# Mutating a nanobody against ribosomal protein uL18

Target, bacterial large ribosomal subunit protein uL18: MVNKKSRAEVRMKKHRRMRNRFSGTAERPRLAVFRSNNHMYAQVIDDTVGNTIVSASTLQKDVKAELEKTNNVDAAAHLGTVIAKRALEKGITTVVFDRGGYIYQGKIKALADAAREAGLDF

Starting nanobody, numbered sequentially along the chain: EVQLVESGGRLVRTGGSLRLSCAASGRTSSIFFNGWFRQAPGKEREVVAAISLRLGFTWHADFVKGRFTISRDNAKNTVYLQMNSLKPEDTAVYYCAARGYDDPERTKTYWGQGTQVTVSS

Modelled complex:
């Protein structure tokens, strides 16, 4: 049985690469976005301590209650507004946008535009 | 371009009230966000209050909550900061900020020149 350590080594390489590309601080946290087939997710993260400062997703009941669908452009815009309001409530006005390897168009663009209109600078 | 002009800063006594104004001119239809910031001598500029023009959402920093209120008159393209129960620590230059798109994928923040507020004991 050789190579039982390879999963840990893979995780460490992936983690290191992500940290090198996008890094958030307490003063300028990382706005990270992720989408699944039916939902969208956003987090504002201080990478220096590994803390998520605020988060929002279309799975959350209060977010979902404002939506007819959870996976369209309107849902993405709503999520952008929600994450920005939550960030501002914590005094965060400036972020580094991490679009998670997604192309800046469609839902990703809608989320980002709404977040900017709600008060985040990026 | 957008130009911002603050007015209304002056000397007031502790406990007094003051209303700041920020008039916007130029390409104002692209503005989607207004904020008030302040900078005291030797300190970093800090956000005091903010308003999203499209959503009507407002936010106030904890150190001014309950004392200051941001508002906007859309017809006049003017944003206000009502300042009540003023304290000496509120002494600062107050800056109006506006944020708008300067191309489809980028935003730009515009700043006024500032207005001095001095609160005497």

All structures and binding effects described here were predicted by computation rather than measured.

## Phe33→Leu and Phe57→Trp

The first variant combined Phe33→Leu in CDR1 with Phe57→Trp in CDR2 and gave a large predicted loss against the starting design. Phe33 had rested against target Gly119, and Phe57 against target Lys85 and Leu88. The variant could not be placed reliably, so its new contacts were unknown. Both replacements were hydrophobic, which suggested that shape mattered at one or both sites. The starting design remained the current lead.

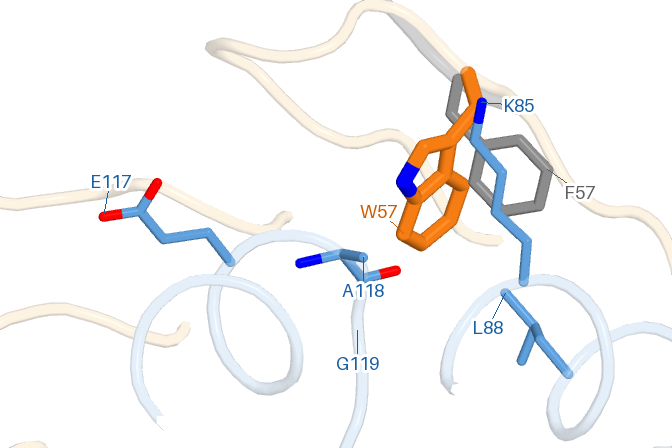
Phe57→Trp laid onto the earlier pose near target Lys85 and Leu88, with the old side chain gray, the new one orange and target residues blue. These views use one predicted model apiece and draw its polar contacts as dashes; the discussion ignores those that don't recur across predictions.

## Arg106→Gly and Lys108→Glu

A predicted loss followed Arg106→Gly and Lys108→Glu in CDR3, and neither was kept. The original residues had no consistent contact with the target, and the variant's position was uncertain, so contacts did not explain the result. Added loop flexibility or the shift toward negative charge may have contributed.

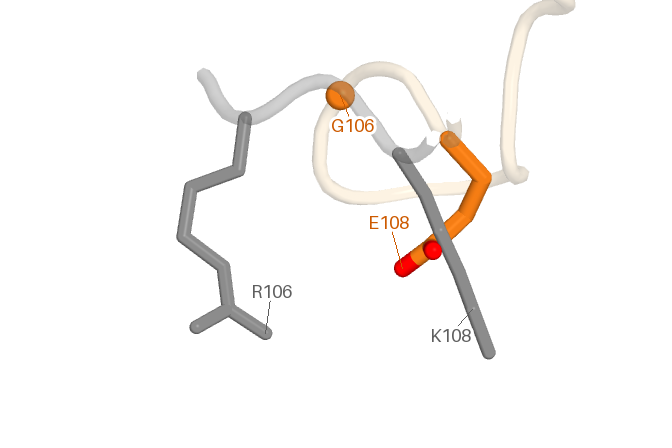
Arg106→Gly and Lys108→Glu, with no target residue near enough to be drawn.

## Phe57→Tyr and Arg99→Asn

Pairing Phe57→Tyr with Arg99→Asn produced a large predicted loss, leaving the lead unchanged. Arg99, in CDR3, had formed a hydrogen bond to the backbone of target Gly119 and a salt bridge with target Asp121. The shorter, neutral asparagine could not supply that charge pairing, while tyrosine added a hydroxyl to a ring that had lain against target Lys85 and Leu88. No dependable pose emerged, and either mutation could have been responsible.

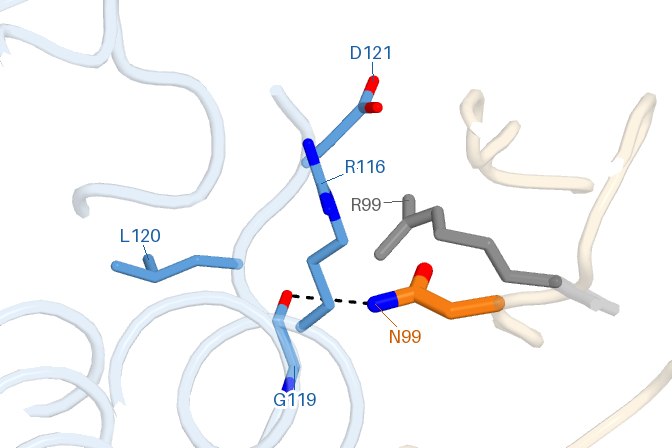
Arg99→Asn beside target Arg116, Gly119 and Asp121.

## Ser52→Ala and Leu55→Arg

The CDR2 mutations Ser52→Ala and Leu55→Arg brought a predicted gain. Ser52 had hydrogen-bonded to the backbone of target Glu117, whereas Ala52 only grazed target Glu117 and Ala118. Leu55 had touched target Ala118 alone. Arg55 kept that contact, extended along target Ala114 and Glu117, and formed a salt bridge with the glutamate.

Arginine can lay its hydrocarbon stem against small nonpolar residues while its tip pairs with an acid. That plausibly outweighed the lost hydrogen bond, although the mutations were not tested separately. This variant became the current lead.

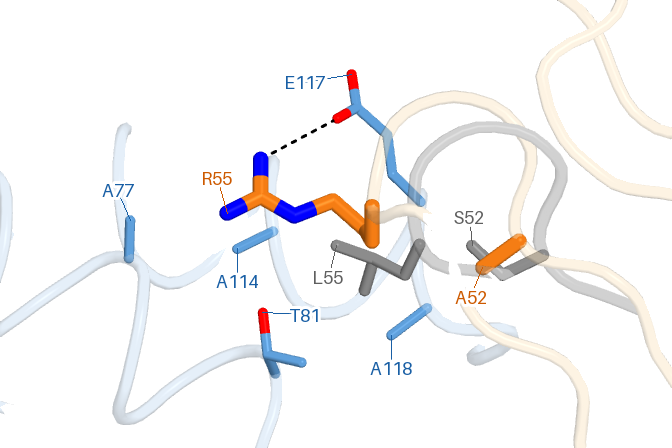
Leu55→Arg and Ser52→Ala near target Ala114, Glu117 and Ala118.

## Arg55→Lys and Arg99→Gln

With Arg55→Lys and Arg99→Gln, the variant showed a large predicted loss and was dropped. In the lead, Arg55 paired with target Glu117, while Arg99 bonded to the backbone of target Gly119 and lay against target Asp121. Lysine retained a charge and glutamine could still donate hydrogen bonds, but both lacked arginine's reach and broad guanidinium group. The modelled complex was too uncertain to show which difference mattered.

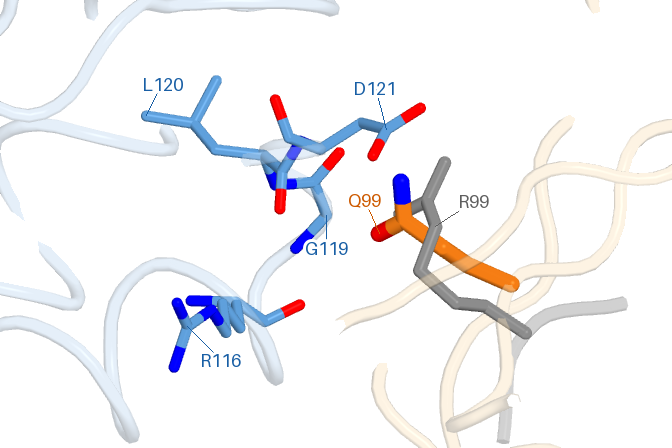
Arg99→Gln with target Gly119, Leu120 and Asp121.

## Arg55→Leu and Arg99→Phe

Arg55→Leu together with Arg99→Phe led to a large predicted loss, so the lead stood. No trustworthy pose was found, but neither nonpolar side chain could reproduce the salt bridge to target Glu117 or the hydrogen bond to target Gly119. Leu55 had been compatible with a defined pose in the starting design, which cast suspicion on Phe99 or on the combination.

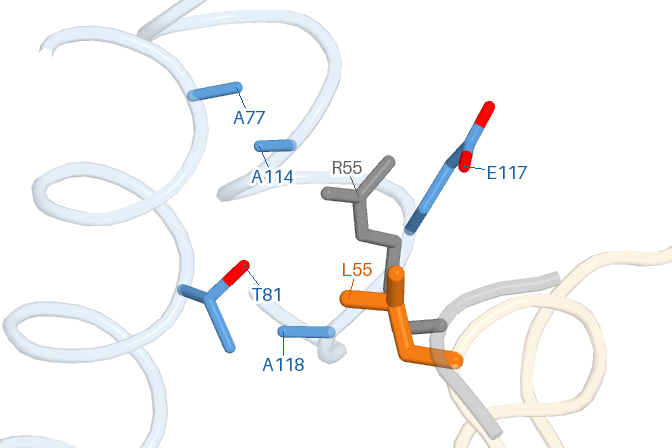
Arg55→Leu facing target Ala114, Glu117 and Ala118.

## Phe32→Tyr and Arg99→Gln

The outcome of Phe32→Tyr and Arg99→Gln was a large predicted loss, and both were discarded. Phe32, in CDR1, had leaned on target Arg116 and Glu117, and the variant's own contacts could not be established. Glutamine at binder position 99 had now appeared in two unfavorable variants. This was consistent with a cost for removing positive charge near target Asp121 without replacing it, though neither variant isolated that effect.

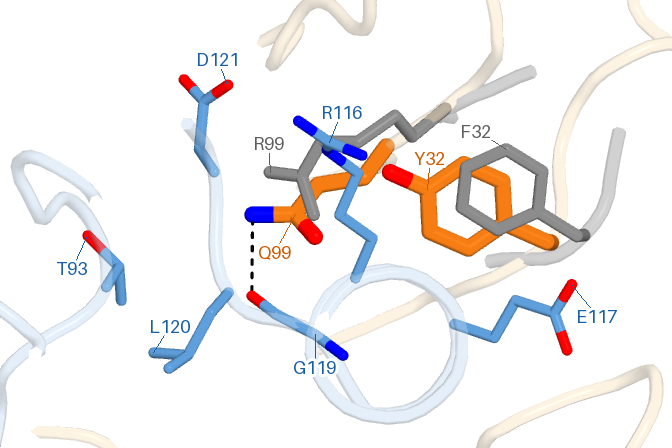
Arg99→Gln and Phe32→Tyr near target Arg116, Glu117, Gly119 and Asp121.

## Arg54→Tyr and Trp59→Asp

Introducing Arg54→Tyr and Trp59→Asp into CDR2 caused a large predicted loss. Arg54 had made a salt bridge with target Glu117, and Trp59 had covered target Leu88 and Glu89. Tyrosine removed the charge, while aspartate replaced a broad ring with a small acid that target Glu89 might repel. These remained inferences because the variant had no well-defined placement, and the lead was retained.

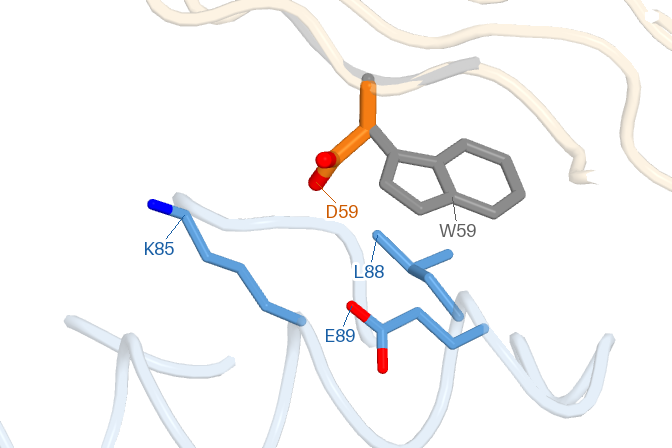
Trp59→Asp overlaid on the earlier pose beside target Lys85, Leu88 and Glu89.

## Phe33→Tyr and Arg55→Ile

The variant carrying Phe33→Tyr and Arg55→Ile registered a predicted loss and was not adopted. Tyr33 preserved the contact with target Gly119. Ile55, however, reached only target Ala118, giving up arginine's contact with target Ala114 and its salt bridge with target Glu117. Nearby, binder Arg54 lost its close fit against target Glu117, as did binder Phe57 against target Ala118. The changes pointed toward position 55, without excluding a cost from the new hydroxyl at 33.

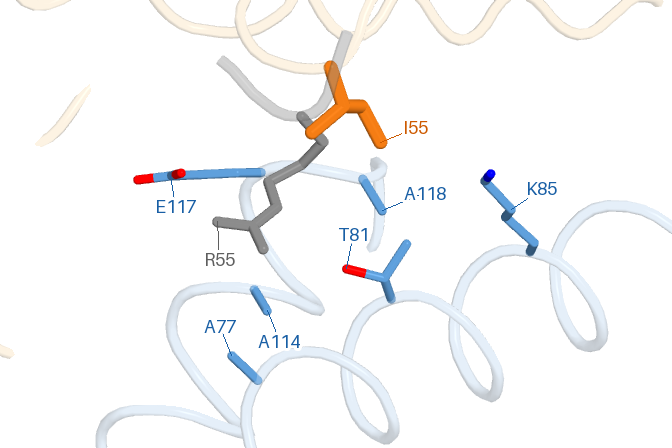
Arg55→Ile among target Thr81, Ala114, Glu117 and Ala118.

## Phe57→Glu and Trp59→Tyr

A large predicted loss accompanied Phe57→Glu and Trp59→Tyr, and the lead stayed in place. Phe57 had sat against target Thr81, Lys85 and Ala118, with Trp59 against target Leu88 and Glu89. Glutamate could in principle pair with the lysine, but no credible pose supported this. Burying a charge is costly, and the reduced aromatic surface may also have covered this helical patch less well.

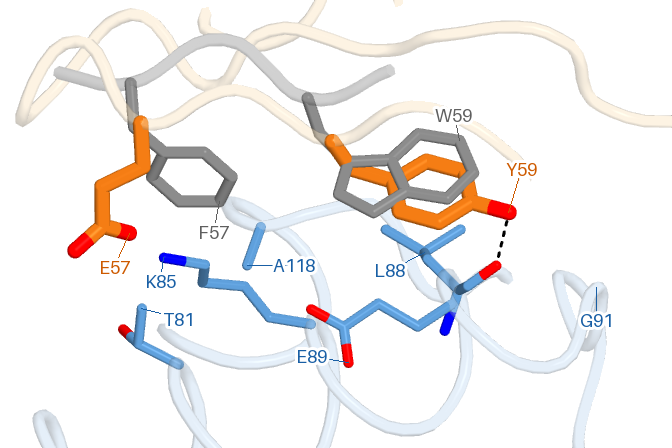
Trp59→Tyr and Phe57→Glu alongside target Thr81, Lys85, Leu88 and Glu89.

## Phe33→Tyr, Arg99→Asn and Thr109→Val

Combining Phe33→Tyr, Arg99→Asn and Thr109→Val resulted in a large predicted loss, and none was carried forward. In the lead, Phe33 and Arg99 both met target Gly119, while Thr109 in CDR3 only brushed target Asp121. The variant's binding geometry was unresolved. Since Tyr33 had previously kept its contact, the loss of charge and polar groups near target Asp121 seemed the likelier cause.

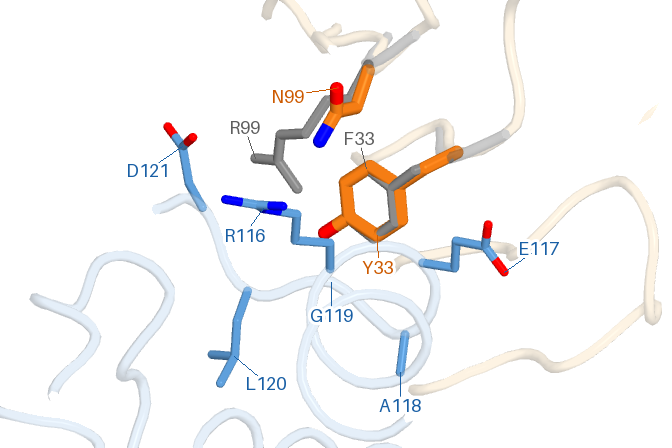
Phe33→Tyr and Arg99→Asn superimposed on the earlier pose near target Gly119 and Asp121.

## Phe32→Tyr, Phe57→Gly and Trp59→Lys

Phe32→Tyr, Phe57→Gly and Trp59→Lys together incurred a large predicted loss and were set aside. Tyrosine preserved the ring that had met target Arg116 and Glu117, but the other mutations removed both rings from the target helix bearing Thr81, Lys85, Leu88 and Glu89. Glycine offered no side chain, and lysine was a narrow substitute for tryptophan. Lost surface coverage was a reasonable explanation, though there was no reliable model of the complex to confirm it.

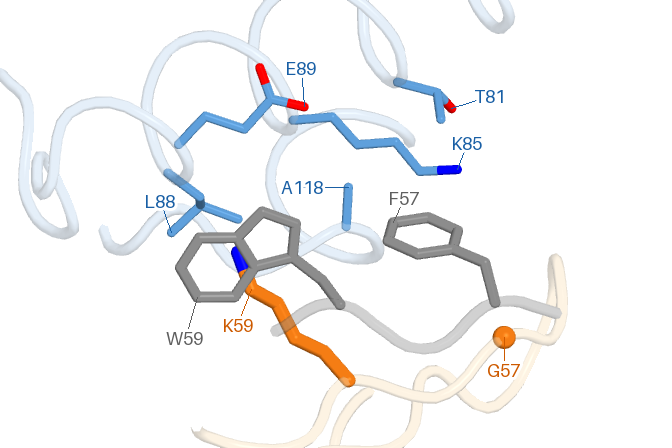
Trp59→Lys and Phe57→Gly opposite target Thr81, Lys85, Leu88 and Glu89.

## Phe33→Ala and Ala52→Tyr

For Phe33→Ala with Ala52→Tyr, the predicted loss was large, and the lead was unchanged. The pair removed a ring beside target Gly119 and added one where alanine had lightly touched target Glu117 and Ala118. Because glycine leaves the backbone exposed, a flat ring can approach it closely. Ala33 may have left a gap there, or Tyr52 may have crowded the target helix, but the pose was too doubtful to tell.

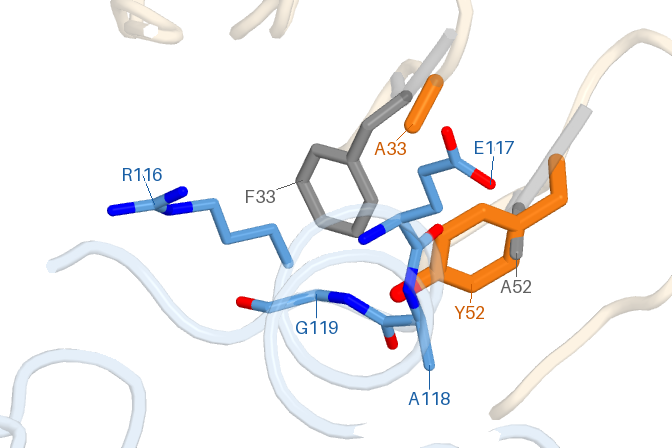
Ala52→Tyr and Phe33→Ala laid onto the earlier pose beside target Glu117, Ala118 and Gly119.

## Arg55→Leu and Phe57→Leu

Arg55→Leu and Phe57→Leu yielded a large predicted loss and were not retained. The first removed the charge that paired with target Glu117, and the second removed the ring lying against target Thr81, Lys85 and Ala118. New contacts could not be assigned with confidence. Hydrophobic character alone appeared insufficient for this part of CDR2.

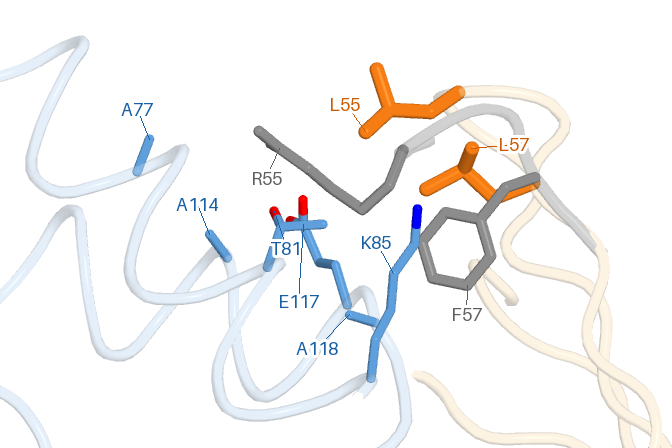
Arg55→Leu and Phe57→Leu overlaid on the earlier pose near target Thr81, Lys85, Glu117 and Ala118.

## Phe32→His and Asp102→Lys

A predicted gain came with Phe32→His and Asp102→Lys. Where Phe32 had contacted target Arg116 and Glu117, His32 contacted only the glutamate. Neither aspartate nor lysine at CDR3 position 102 engaged the target consistently, so the mutated residues' own contacts did not explain the gain.

The additions appeared elsewhere in CDR3. Binder Tyr101 gained a hydrogen bond to the backbone of target Asp113, and binder Thr107 settled against target Arg116 and hydrogen-bonded to target Asp121. One or both mutations may have shifted how the loop sat. Both were carried forward in the current lead.

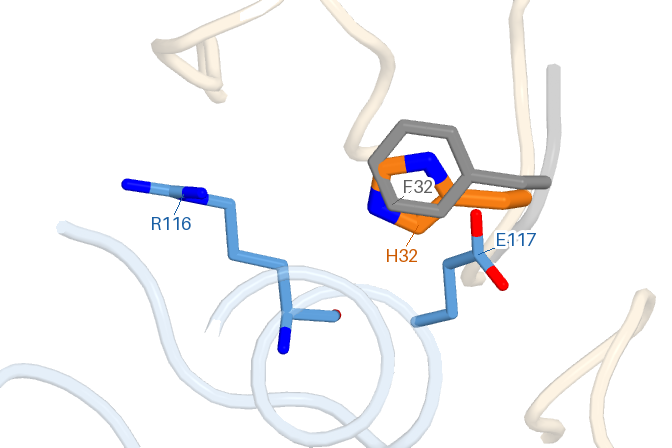
Phe32→His next to target Arg116 and Glu117.

## Arg99→Gly, Glu105→Tyr and Thr109→Lys

The CDR3 mutations Arg99→Gly, Glu105→Tyr and Thr109→Lys produced a predicted gain, and this variant became the current lead. Arg99 had hydrogen-bonded to target Thr93 and Gly119 and rested against target Asp121, while Gly99 made no lasting contact. Position 109, previously limited to a hydrogen bond with target Asp121, took over the same patch. Lys109 lay against target Thr93, bonded to the backbone of target Gly119, and held target Asp121 through both a salt bridge and a hydrogen bond from its own backbone.

Tyr105 kept the main-chain hydrogen bond that Glu105 had made to target Arg116 but lost the contact with target Tyr104. Elsewhere, binder Phe33 and Ala52 gained packing against target Glu117, and binder Trp59 against target Lys85. Binder Val47 left target Gly91 and Thr93, and binder Arg55 lay less closely along target Glu117 while keeping its salt bridge.

The likely lesson was that Arg99 became dispensable when another residue supplied similar chemistry, something the earlier replacements had lacked. Glycine may also have made room for the lysine, but no single mutation could be credited.

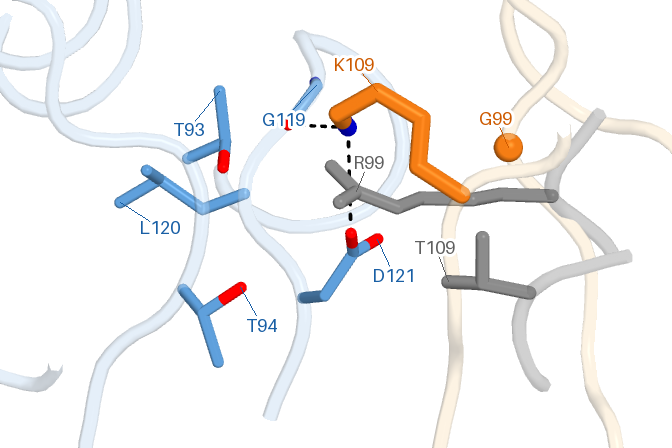
Thr109→Lys and Arg99→Gly near target Thr93, Gly119 and Asp121.

## Ile51→Asn and Arg55→Tyr

Ile51→Asn and Arg55→Tyr in CDR2 gave a large predicted loss, so the lead was kept. Ile51 had only skimmed target Glu117, and Asn51 made no persistent contact. Tyr55 lay against target Ala114 and Glu117 but lacked arginine's salt bridge to that glutamate and its hydrogen bond to target Thr81.

Although binder Tyr101 gained a hydrogen bond to target Glu117, binder Phe33 and Ala52 lost their packing there, as did binder His32 at target Arg116. A ring apparently could not replace arginine's polar interactions, though a polar residue at position 51 might also have unsettled the loop.

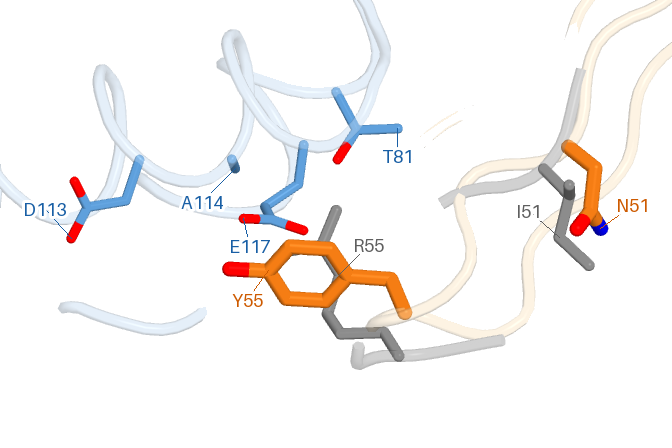
Arg55→Tyr and Ile51→Asn with target Thr81, Ala114 and Glu117.

## Phe33→Arg, Tyr105→Leu and Lys108→Gly

With Phe33→Arg, Tyr105→Leu and Lys108→Gly came a large predicted loss, and the variant was rejected. Phe33 had nestled among target Leu88, Glu117, Ala118 and Gly119. Tyr105 had bonded to target Arg116 through its own backbone, and Lys108 had scarcely reached target Asp121. Placing a charge in the largely nonpolar site of Phe33 was the most evident liability, but the mutations were not separated and no convincing pose was obtained.

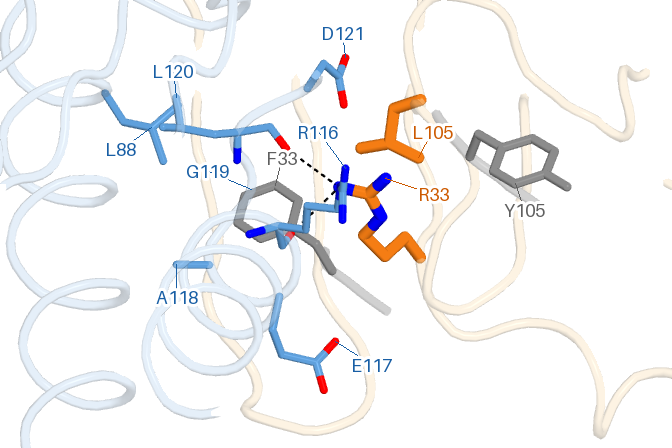
Phe33→Arg and Tyr105→Leu near target Leu88, Arg116, Glu117 and Gly119.

## The resulting design

Best design overall: EVQLVESGGRLVRTGGSLRLSCAASGRTSSIHFNGWFRQAPGKEREVVAAIALRRGFTWHADFVKGRFTISRDNAKNTVYLQMNSLKPEDTAVYYCAAGGYKDPYRTKKYWGQGTQVTVSS

This design carried Phe32→His, Ser52→Ala, Leu55→Arg, Arg99→Gly, Asp102→Lys, Glu105→Tyr and Thr109→Lys. It showed a large predicted gain over the starting nanobody, with moderate confidence in the modelled interface.

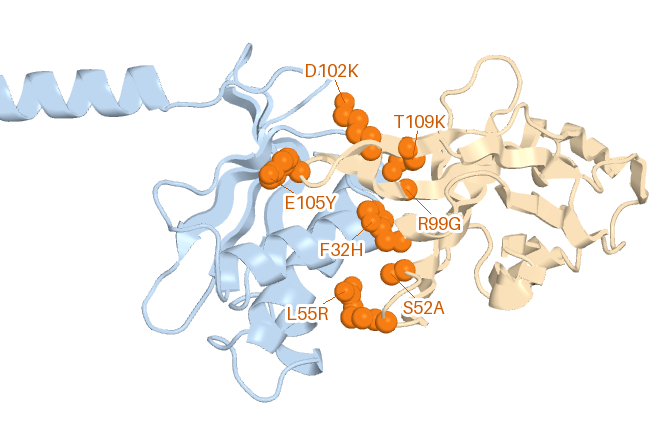
The whole final complex, with the target pale blue, the binder pale orange and side chains that differ from the start as orange spheres.

## What the predictions favored against uL18

The predictions favored long, positively charged side chains at two acidic sites. Binder Arg54 and Arg55 paired with target Glu117, and binder Lys109 paired with target Asp121 while bonding to the backbone of target Gly119, in combination with glycine at binder position 99.

They also favored aromatic rings at binder positions 33, 57 and 59, covering the target helix from Thr81 to Glu89 and the surface around target Ala118 and Gly119. A small residue fitted at binder position 52. Hydrogen bonds completed the interface, from binder His32 and the Tyr105 backbone to target Arg116, and from binder Thr107 to target Asp121 and Phe122.

The predictions argued against shrinking or charging those three rings, replacing binder Arg55, adding bulk at position 52, or removing the positive charge near target Asp121 without supplying another. Because every variant changed several residues, these preferences were better supported as combinations than as rules for single positions.